# Fitting a helical minibinder to a NADAR family protein

The surface this binder covers on its target, a NADAR family protein from Azospirillum sp. Sh1, is a largely nonpolar stretch of helices bordered by loops. The 68-residue minibinder lays its first and third helices across it.

Target sequence: MEPGMVIDTFSGRYRFLSNFAPSPIVAVGIRFPTVEHAFQALKSTSRSDWEKIAMLPTPGLAKRAGRGLALRSNWSEVRVAVMTTLVLLKFCTHVDLQRRLVATAPATLIEGNTWGDRFWGVCGGVGENNLGKILMYARDLAAAGCLPHTAMPQ

Starting binder: MKSFIKKIVQELIFQSLEAILSKDKKELKKYKKKLEKKLDKFEKKFKKKKDAKKVQKFLKKLFKIFFN

In silico complex, binder last:
Amino acid sequence: MEPGMVIDTFSGRYRFLSNFAPSPIVAVGIRFPTVEHAFQALKSTSRSDWEKIAMLPTPGLAKRAGRGLALRSNWSEVRVAVMTTLVLLKFCTHVDLQRRLVATAPATLIEGNTWGDRFWGVCGGVGENNLGKILMYARDLAAAGCLPHTAMPQ
Amino acid sequence: MKSFIKKIVQELIFQSLEAILSKDKKELKKYKKKLEKKLDKFEKKFKKKKDAKKVQKFLKKLFKIFFN
Repeated sequence: MEPGMVIDTFSGRYRFLSNFAPSPIVAVGIRFPTVEHAFQALKSTSRSDWEKIAMLPTPGLAKRAGRGLALRSNWSEVRVAVMTTLVLLKFCTHVDLQRRLVATAPATLIEGNTWGDRFWGVCGGVGENNLGKILMYARDLAAAGCLPHTAMPQ
Repeated sequence: MKSFIKKIVQELIFQSLEAILSKDKKELKKYKKKLEKKLDKFEKKFKKKKDAKKVQKFLKKLFKIFFN
């Protein structure tokens, strides 16, 4: 990978970087098919909501369901920490994805999108790219040999 | 050193989620102090190890994400 390279589209060979990519994880005792499912579910304090969202067939449906949730009172304070934990958990759980993540170094990772998400990503050249920052942090941990491998519970 | 670090990182990742999702401020303070002790123990134990400062920087950044 050449220095100065930017990966700004999480598609094709880089689809695994997307929160929408299939990457089953266990959080709060529930198996979620993707990071997106888990992130949307944890907006709610209701275990019933978590279970319902985990069963949705696509991350797009999970995102839509997330819009209708009554949010945790501290959601704005914790959402970056929640996303960080879920992304780290994804790469701890899936050793093949962890190796592929390390192989993206030293490219800058940017979640480019067309739907206006400027907090997690970049749209129209503008955005904080918090997901990209979390991914590059996870990559640094993994490359340093500091990211554990966690088996998926049955 | 890597085995010890992986155990700390695993604990930070998984236990921090439960702590930050809790509304109990006393439990959050208790968890924060526990993590501070583990970070301090890491620093003392591995002060002279190669790459320990780099890893300490990663662990402090993770702590800051969860408590700042």

All structures and binding outcomes here are computed, not measured. Each candidate is made from the template, meaning the best design so far, and is compared with it.

## 1. V55F

The interface after V55F is predicted to be more stable. On binder helix 3, phenylalanine keeps valine's contact with target C146. Elsewhere, binder I13 reaches target C92, and binder F58 trades packing against target Y137 for A144. The larger side chain may help by adjusting how its neighbours sit. This candidate becomes the template.

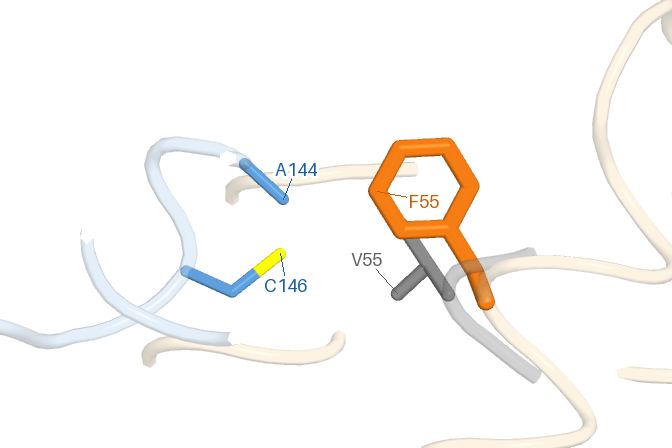
V55F beside target A144 and C146, with the old side chain gray, the new one orange and target residues blue. Throughout, dashed lines are the polar contacts of just the one model drawn; a bond that most other predictions lack is treated as absent in the text.

## 2. F66A

When F66A is applied, contact with the target is expected to weaken. The helix 3 phenylalanine rests against target A81. Alanine still touches it, adding a backbone hydrogen bond there and a contact with target T84, but these apparently cannot replace the ring. The template keeps F66.

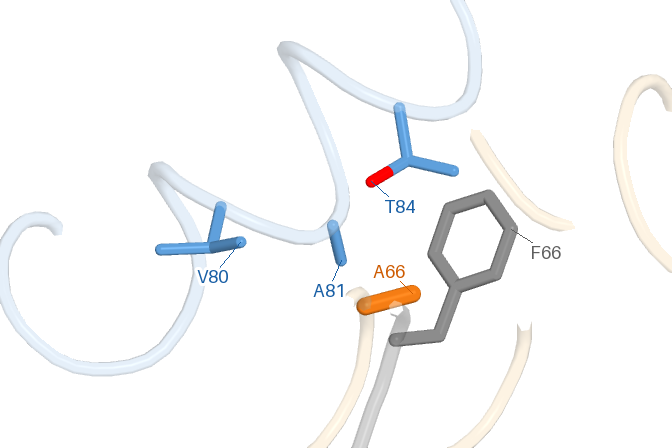
F66A near target V80, A81 and T84, with the old binder laid onto the new pose.

## 3. K6M+F55W

The binder with K6M+F55W is predicted to bind about as avidly as the template. Methionine on helix 1 keeps lysine's contacts with target C146 and P148, while tryptophan meets target A144 instead of C146. The packing seems rearranged without net benefit, and neither swap is kept.

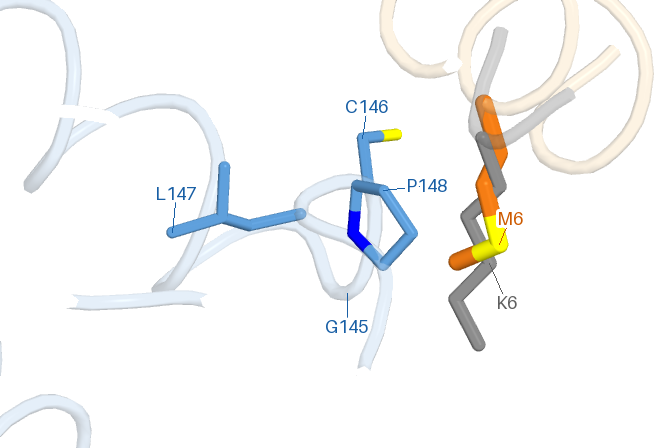
K6M beside the target loop from G145 to P148.

## 4. K6L+F66P

Modelled here is K6L+F66P, and it appears to impair binding severely. Leucine adds target L147 to lysine's partners, but proline only grazes target E77 and A81, giving up the ring's packing. Proline also lacks a backbone amide hydrogen and may distort the end of helix 3, although the swaps are not separated. The template stands.

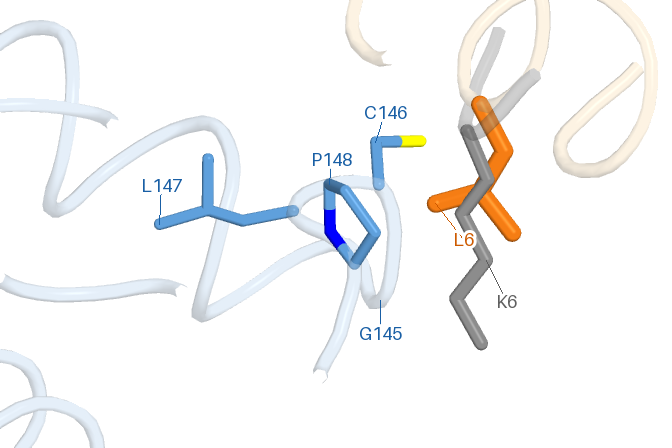
K6L against target G145, C146, L147 and P148.

## 5. L21A

Relative to the template, L21A weakens the predicted association. Near the end of binder helix 1, leucine lies against target L42 and R72. Alanine keeps the backbone hydrogen bond to R72 and touches target W50, but leucine's packing is gone, and binder L17 loses target L42 and V82. Leucine probably helps seat this end of the helix, and it stays.

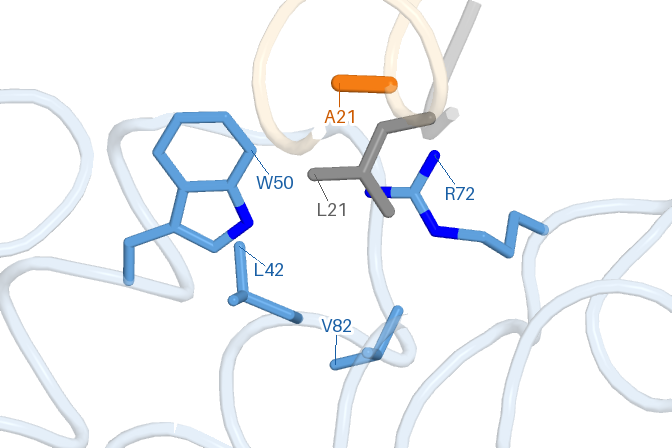
L21A among target L42, W50, R72 and V82.

## 6. I5W+L12N

After I5W+L12N, the computed interface is far less stable. In the template's first helix, I5 touches target C146 and L12 only brushes target T85. The candidate cannot be placed reliably on the target, so there are no new contacts to interpret. Crowding by tryptophan or a helix weakened by asparagine are both possible. Both swaps are dropped.

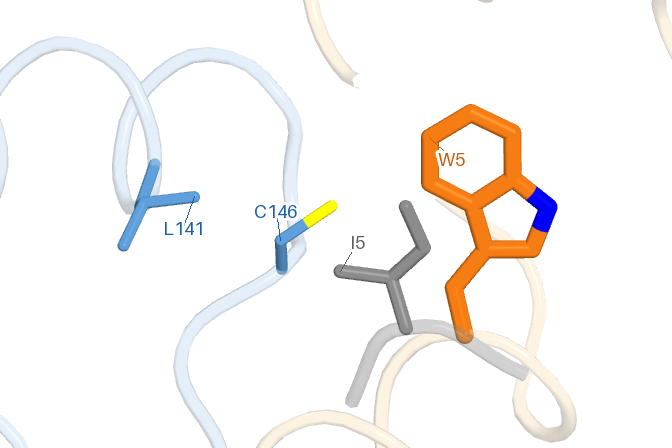
I5W near target L141 and C146.

## 7. L17Q+K54M

With L17Q+K54M applied, the modelled hold on the target loosens. On binder helix 1, leucine nestles among target L42, V82 and T85; glutamine exchanges that packing for a hydrogen bond to the backbone of target V28. Binder K54 only skims target A144, and methionine finds no lasting partner. A polar group in a nonpolar site is the likelier cost. The template is unchanged.

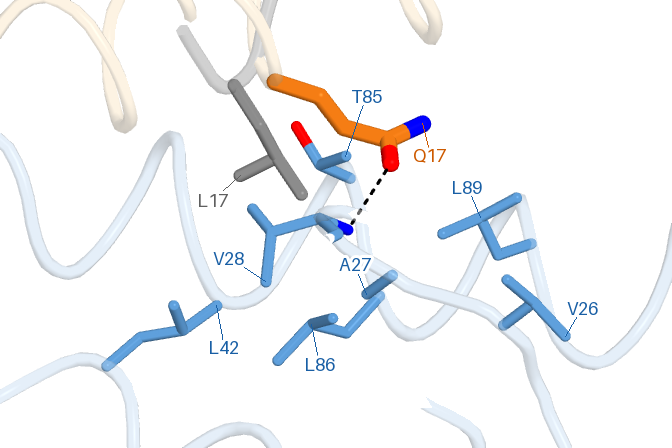
L17Q surrounded by target residues including V28, L42, T85 and L89.

## 8. K2F+K6M

The binder with K2F+K6M is expected to bind less avidly than the template. Phenylalanine turns binder K2's glancing approach into packing against target C146, and methionine retains target C146 and P148. Binder I13 does lose target C92, but the contacts do not clearly explain the decline. Neither swap is carried forward.

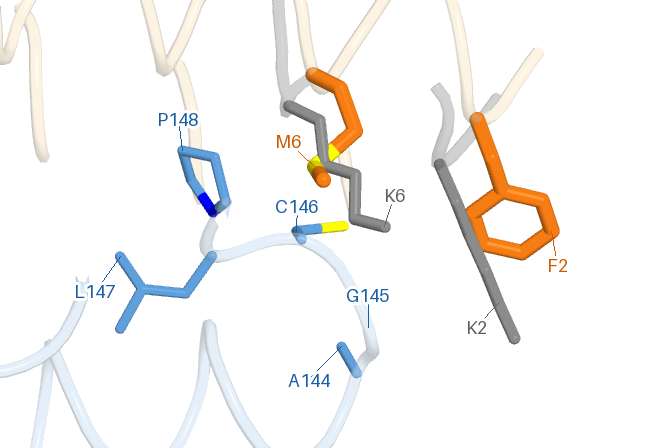
K2F+K6M along target residues A144 to P148.

## 9. K6Q+E27K

The model of K6Q+E27K suggests enhanced binding. Glutamine preserves lysine's packing against target C146 and P148 and adds a hydrogen bond to the backbone of target G145. A neutral amide suits a loop with exposed peptide groups. Binder position 27, on helix 2, has no persistent target contact before or after, though an indirect contribution remains possible. Both swaps enter the template.

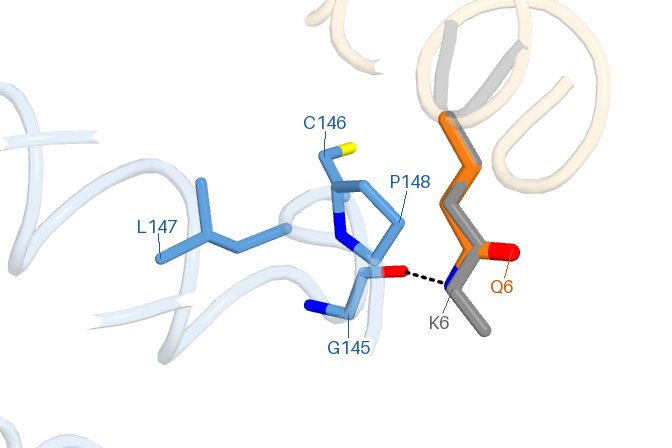
K6Q beside target G145, C146, L147 and P148.

## 10. L17F+F58L

Relative to the template, L17F+F58L greatly strengthens the predicted association. Binder F17 keeps target V82 and T85 while giving up V28 and L42. On helix 3, L58 lies against target Y137, D140 and L141, without phenylalanine's backbone hydrogen bond to Y137 or its contact with A144.

Binder Q6 moves its hydrogen bond to the backbone of target L147, and binder K2 settles against target C146. More bulk on one helix and less on the other may seat the pair better, but neither swap can be credited alone. Both join the template.

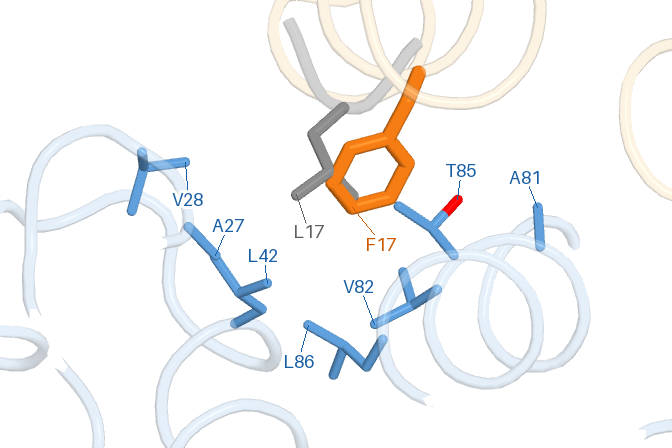
L17F amid target residues including V28, L42, V82 and T85.

## 11. I5Y

The interface after I5Y is predicted to be much less stable. Tyrosine keeps isoleucine's contact with target C146 and reaches target L141, but binder V9 loses L141 and binder K2 loses C146. The ring may displace its neighbours, which would also fit the earlier tryptophan candidate. The template retains I5.

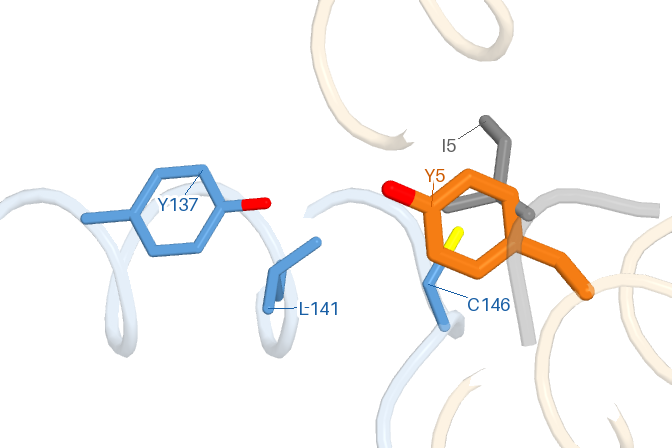
I5Y near target Y137, L141 and C146.

## 12. F14H

When F14H is applied, computed binding weakens. Phenylalanine on binder helix 1 leans on target L89, whereas histidine merely grazes target T150. The smaller, more polar ring is presumably a poorer partner for leucine, even though binder I13 now reaches L89. F14 stays in the template.

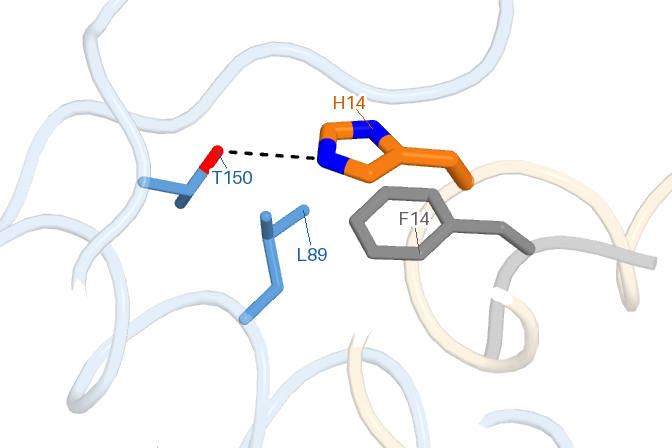
F14H with target L89 and T150.

## 13. F17V+K54Y

The binder with F17V+K54Y is predicted to bind far less avidly than the template. Valine still touches target T85 but no longer reaches V82. In this template, binder K54 forms a salt bridge with target D140, which uncharged tyrosine cannot supply; it only brushes D140 and A144. Either loss could matter, and both swaps are discarded.

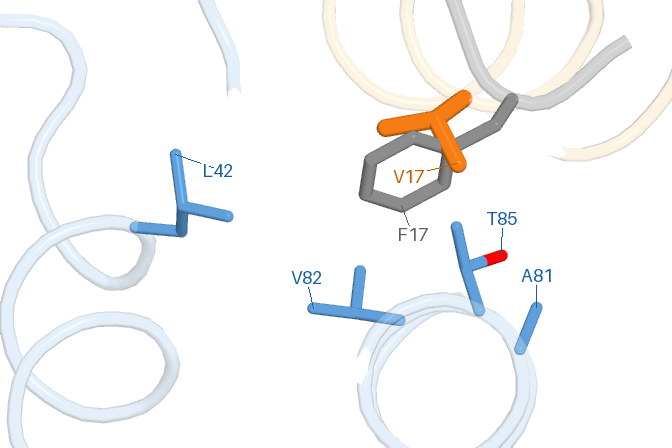
F17V among target L42, A81, V82 and T85.

## 14. K61P+I65K

As modelled, K61P+I65K appears to impair binding sharply. Proline keeps lysine's contact with target Y137 but sits within binder helix 3, where it probably disrupts backbone hydrogen bonding. At binder position 65, isoleucine's nonpolar fit against target V80 and A81 gives way to a charged side chain lying on T84. Both could contribute, and the template stands.

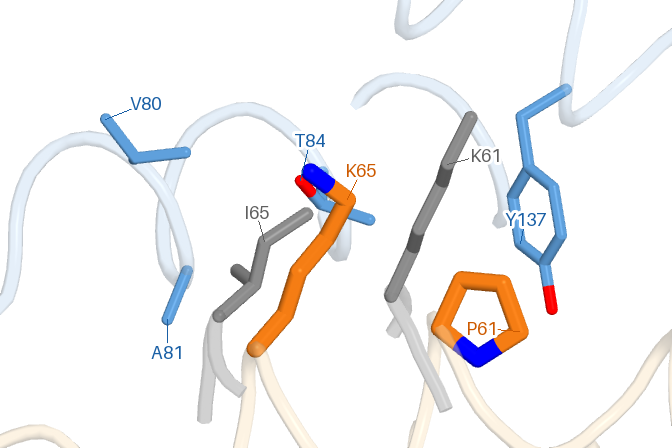
K61P+I65K facing target V80, A81, T84 and Y137.

## 15. F14K+L21F

Compared with the template, F14K+L21F greatly weakens the computed association. Lysine gives up phenylalanine's contact with target L89 and finds no stable replacement. Binder F21 leaves target R72, making a backbone hydrogen bond to N74 and touching V82 instead. The result echoes F14H and L21A, suggesting that the existing side chains fit these sites better, and both are retained.

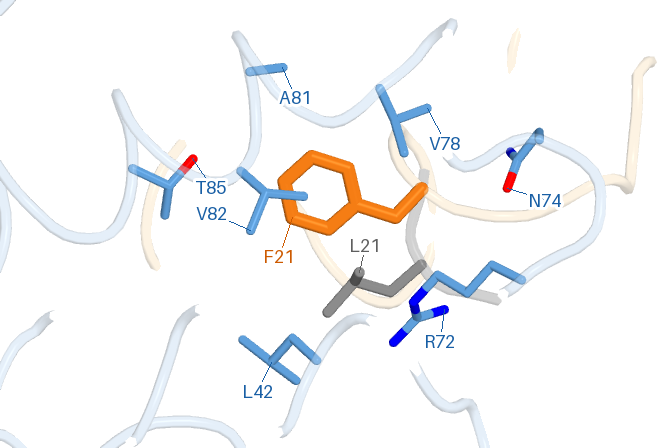
L21F with target residues including L42, R72, N74 and V82.

## 16. F55L+F66L

After F55L+F66L, the modelled interface is far less stable. Binder L55 only skims target A144, where phenylalanine sits closely, and binder L66 keeps target A81 but loses T84. Leucine seems too small to stand in for the rings, though the cost cannot be divided between them. Binder Q6 also returns its hydrogen bond from target L147 to G145, as in candidates 11 to 15, so that shift says little about these particular swaps. Neither is kept.

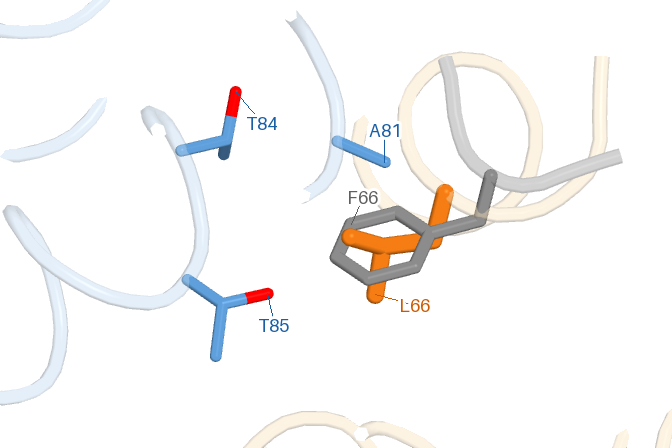
F66L beside target A81, T84 and T85.

## The best design and what the target wants

The best design is candidate 10, carrying K6Q+L17F+E27K+V55F+F58L. It is predicted to bind far better than the start, with a confidently modelled interface.

Final binder: MKSFIQKIVQELIFQSFEAILSKDKKKLKKYKKKLEKKLDKFEKKFKKKKDAKKFQKLLKKLFKIFFN

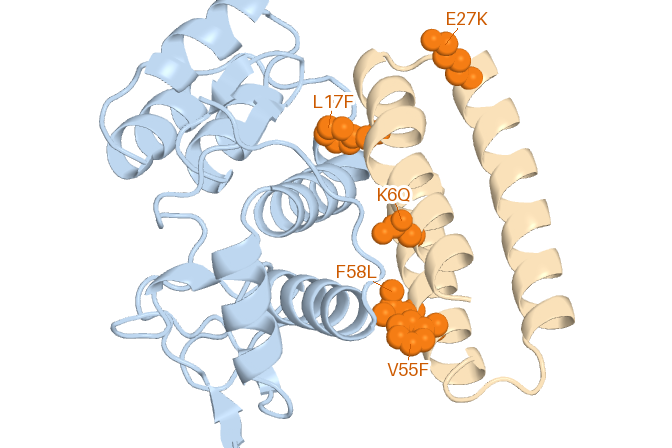
The final complex, with the target pale blue, the binder pale orange and side chains that differ from the start as orange spheres.

The predictions favor a hydrophobic face on two binder helices, with side chains sized to each site. On helix 1, that means I5 at target C146, V9 at L141 and P148, I13 at T85 and L88, F14 at L89, F17 at V82 and T85, and L21 at R72. On helix 3, they favor an aromatic ring at 55 by target A144, another at 66 over A81 and T84, and aliphatic side chains between: L58 at target Y137 and L141, and I65 at V80 and A81. The gain from binder F17 and L58 is established only as a pair.

At the edges, the favored design uses polar contacts: binder Q6 to the backbone of target L147, binder K23 to target S73, and binder K54 to target D140, though none is tested alone.

The predictions argue against large aromatics at binder position 5, polar side chains at 14, and trimming 21 or 66. On the weaker evidence of paired swaps, they also disfavor a small or polar residue at 17, a charge at 65, and proline in helix 3.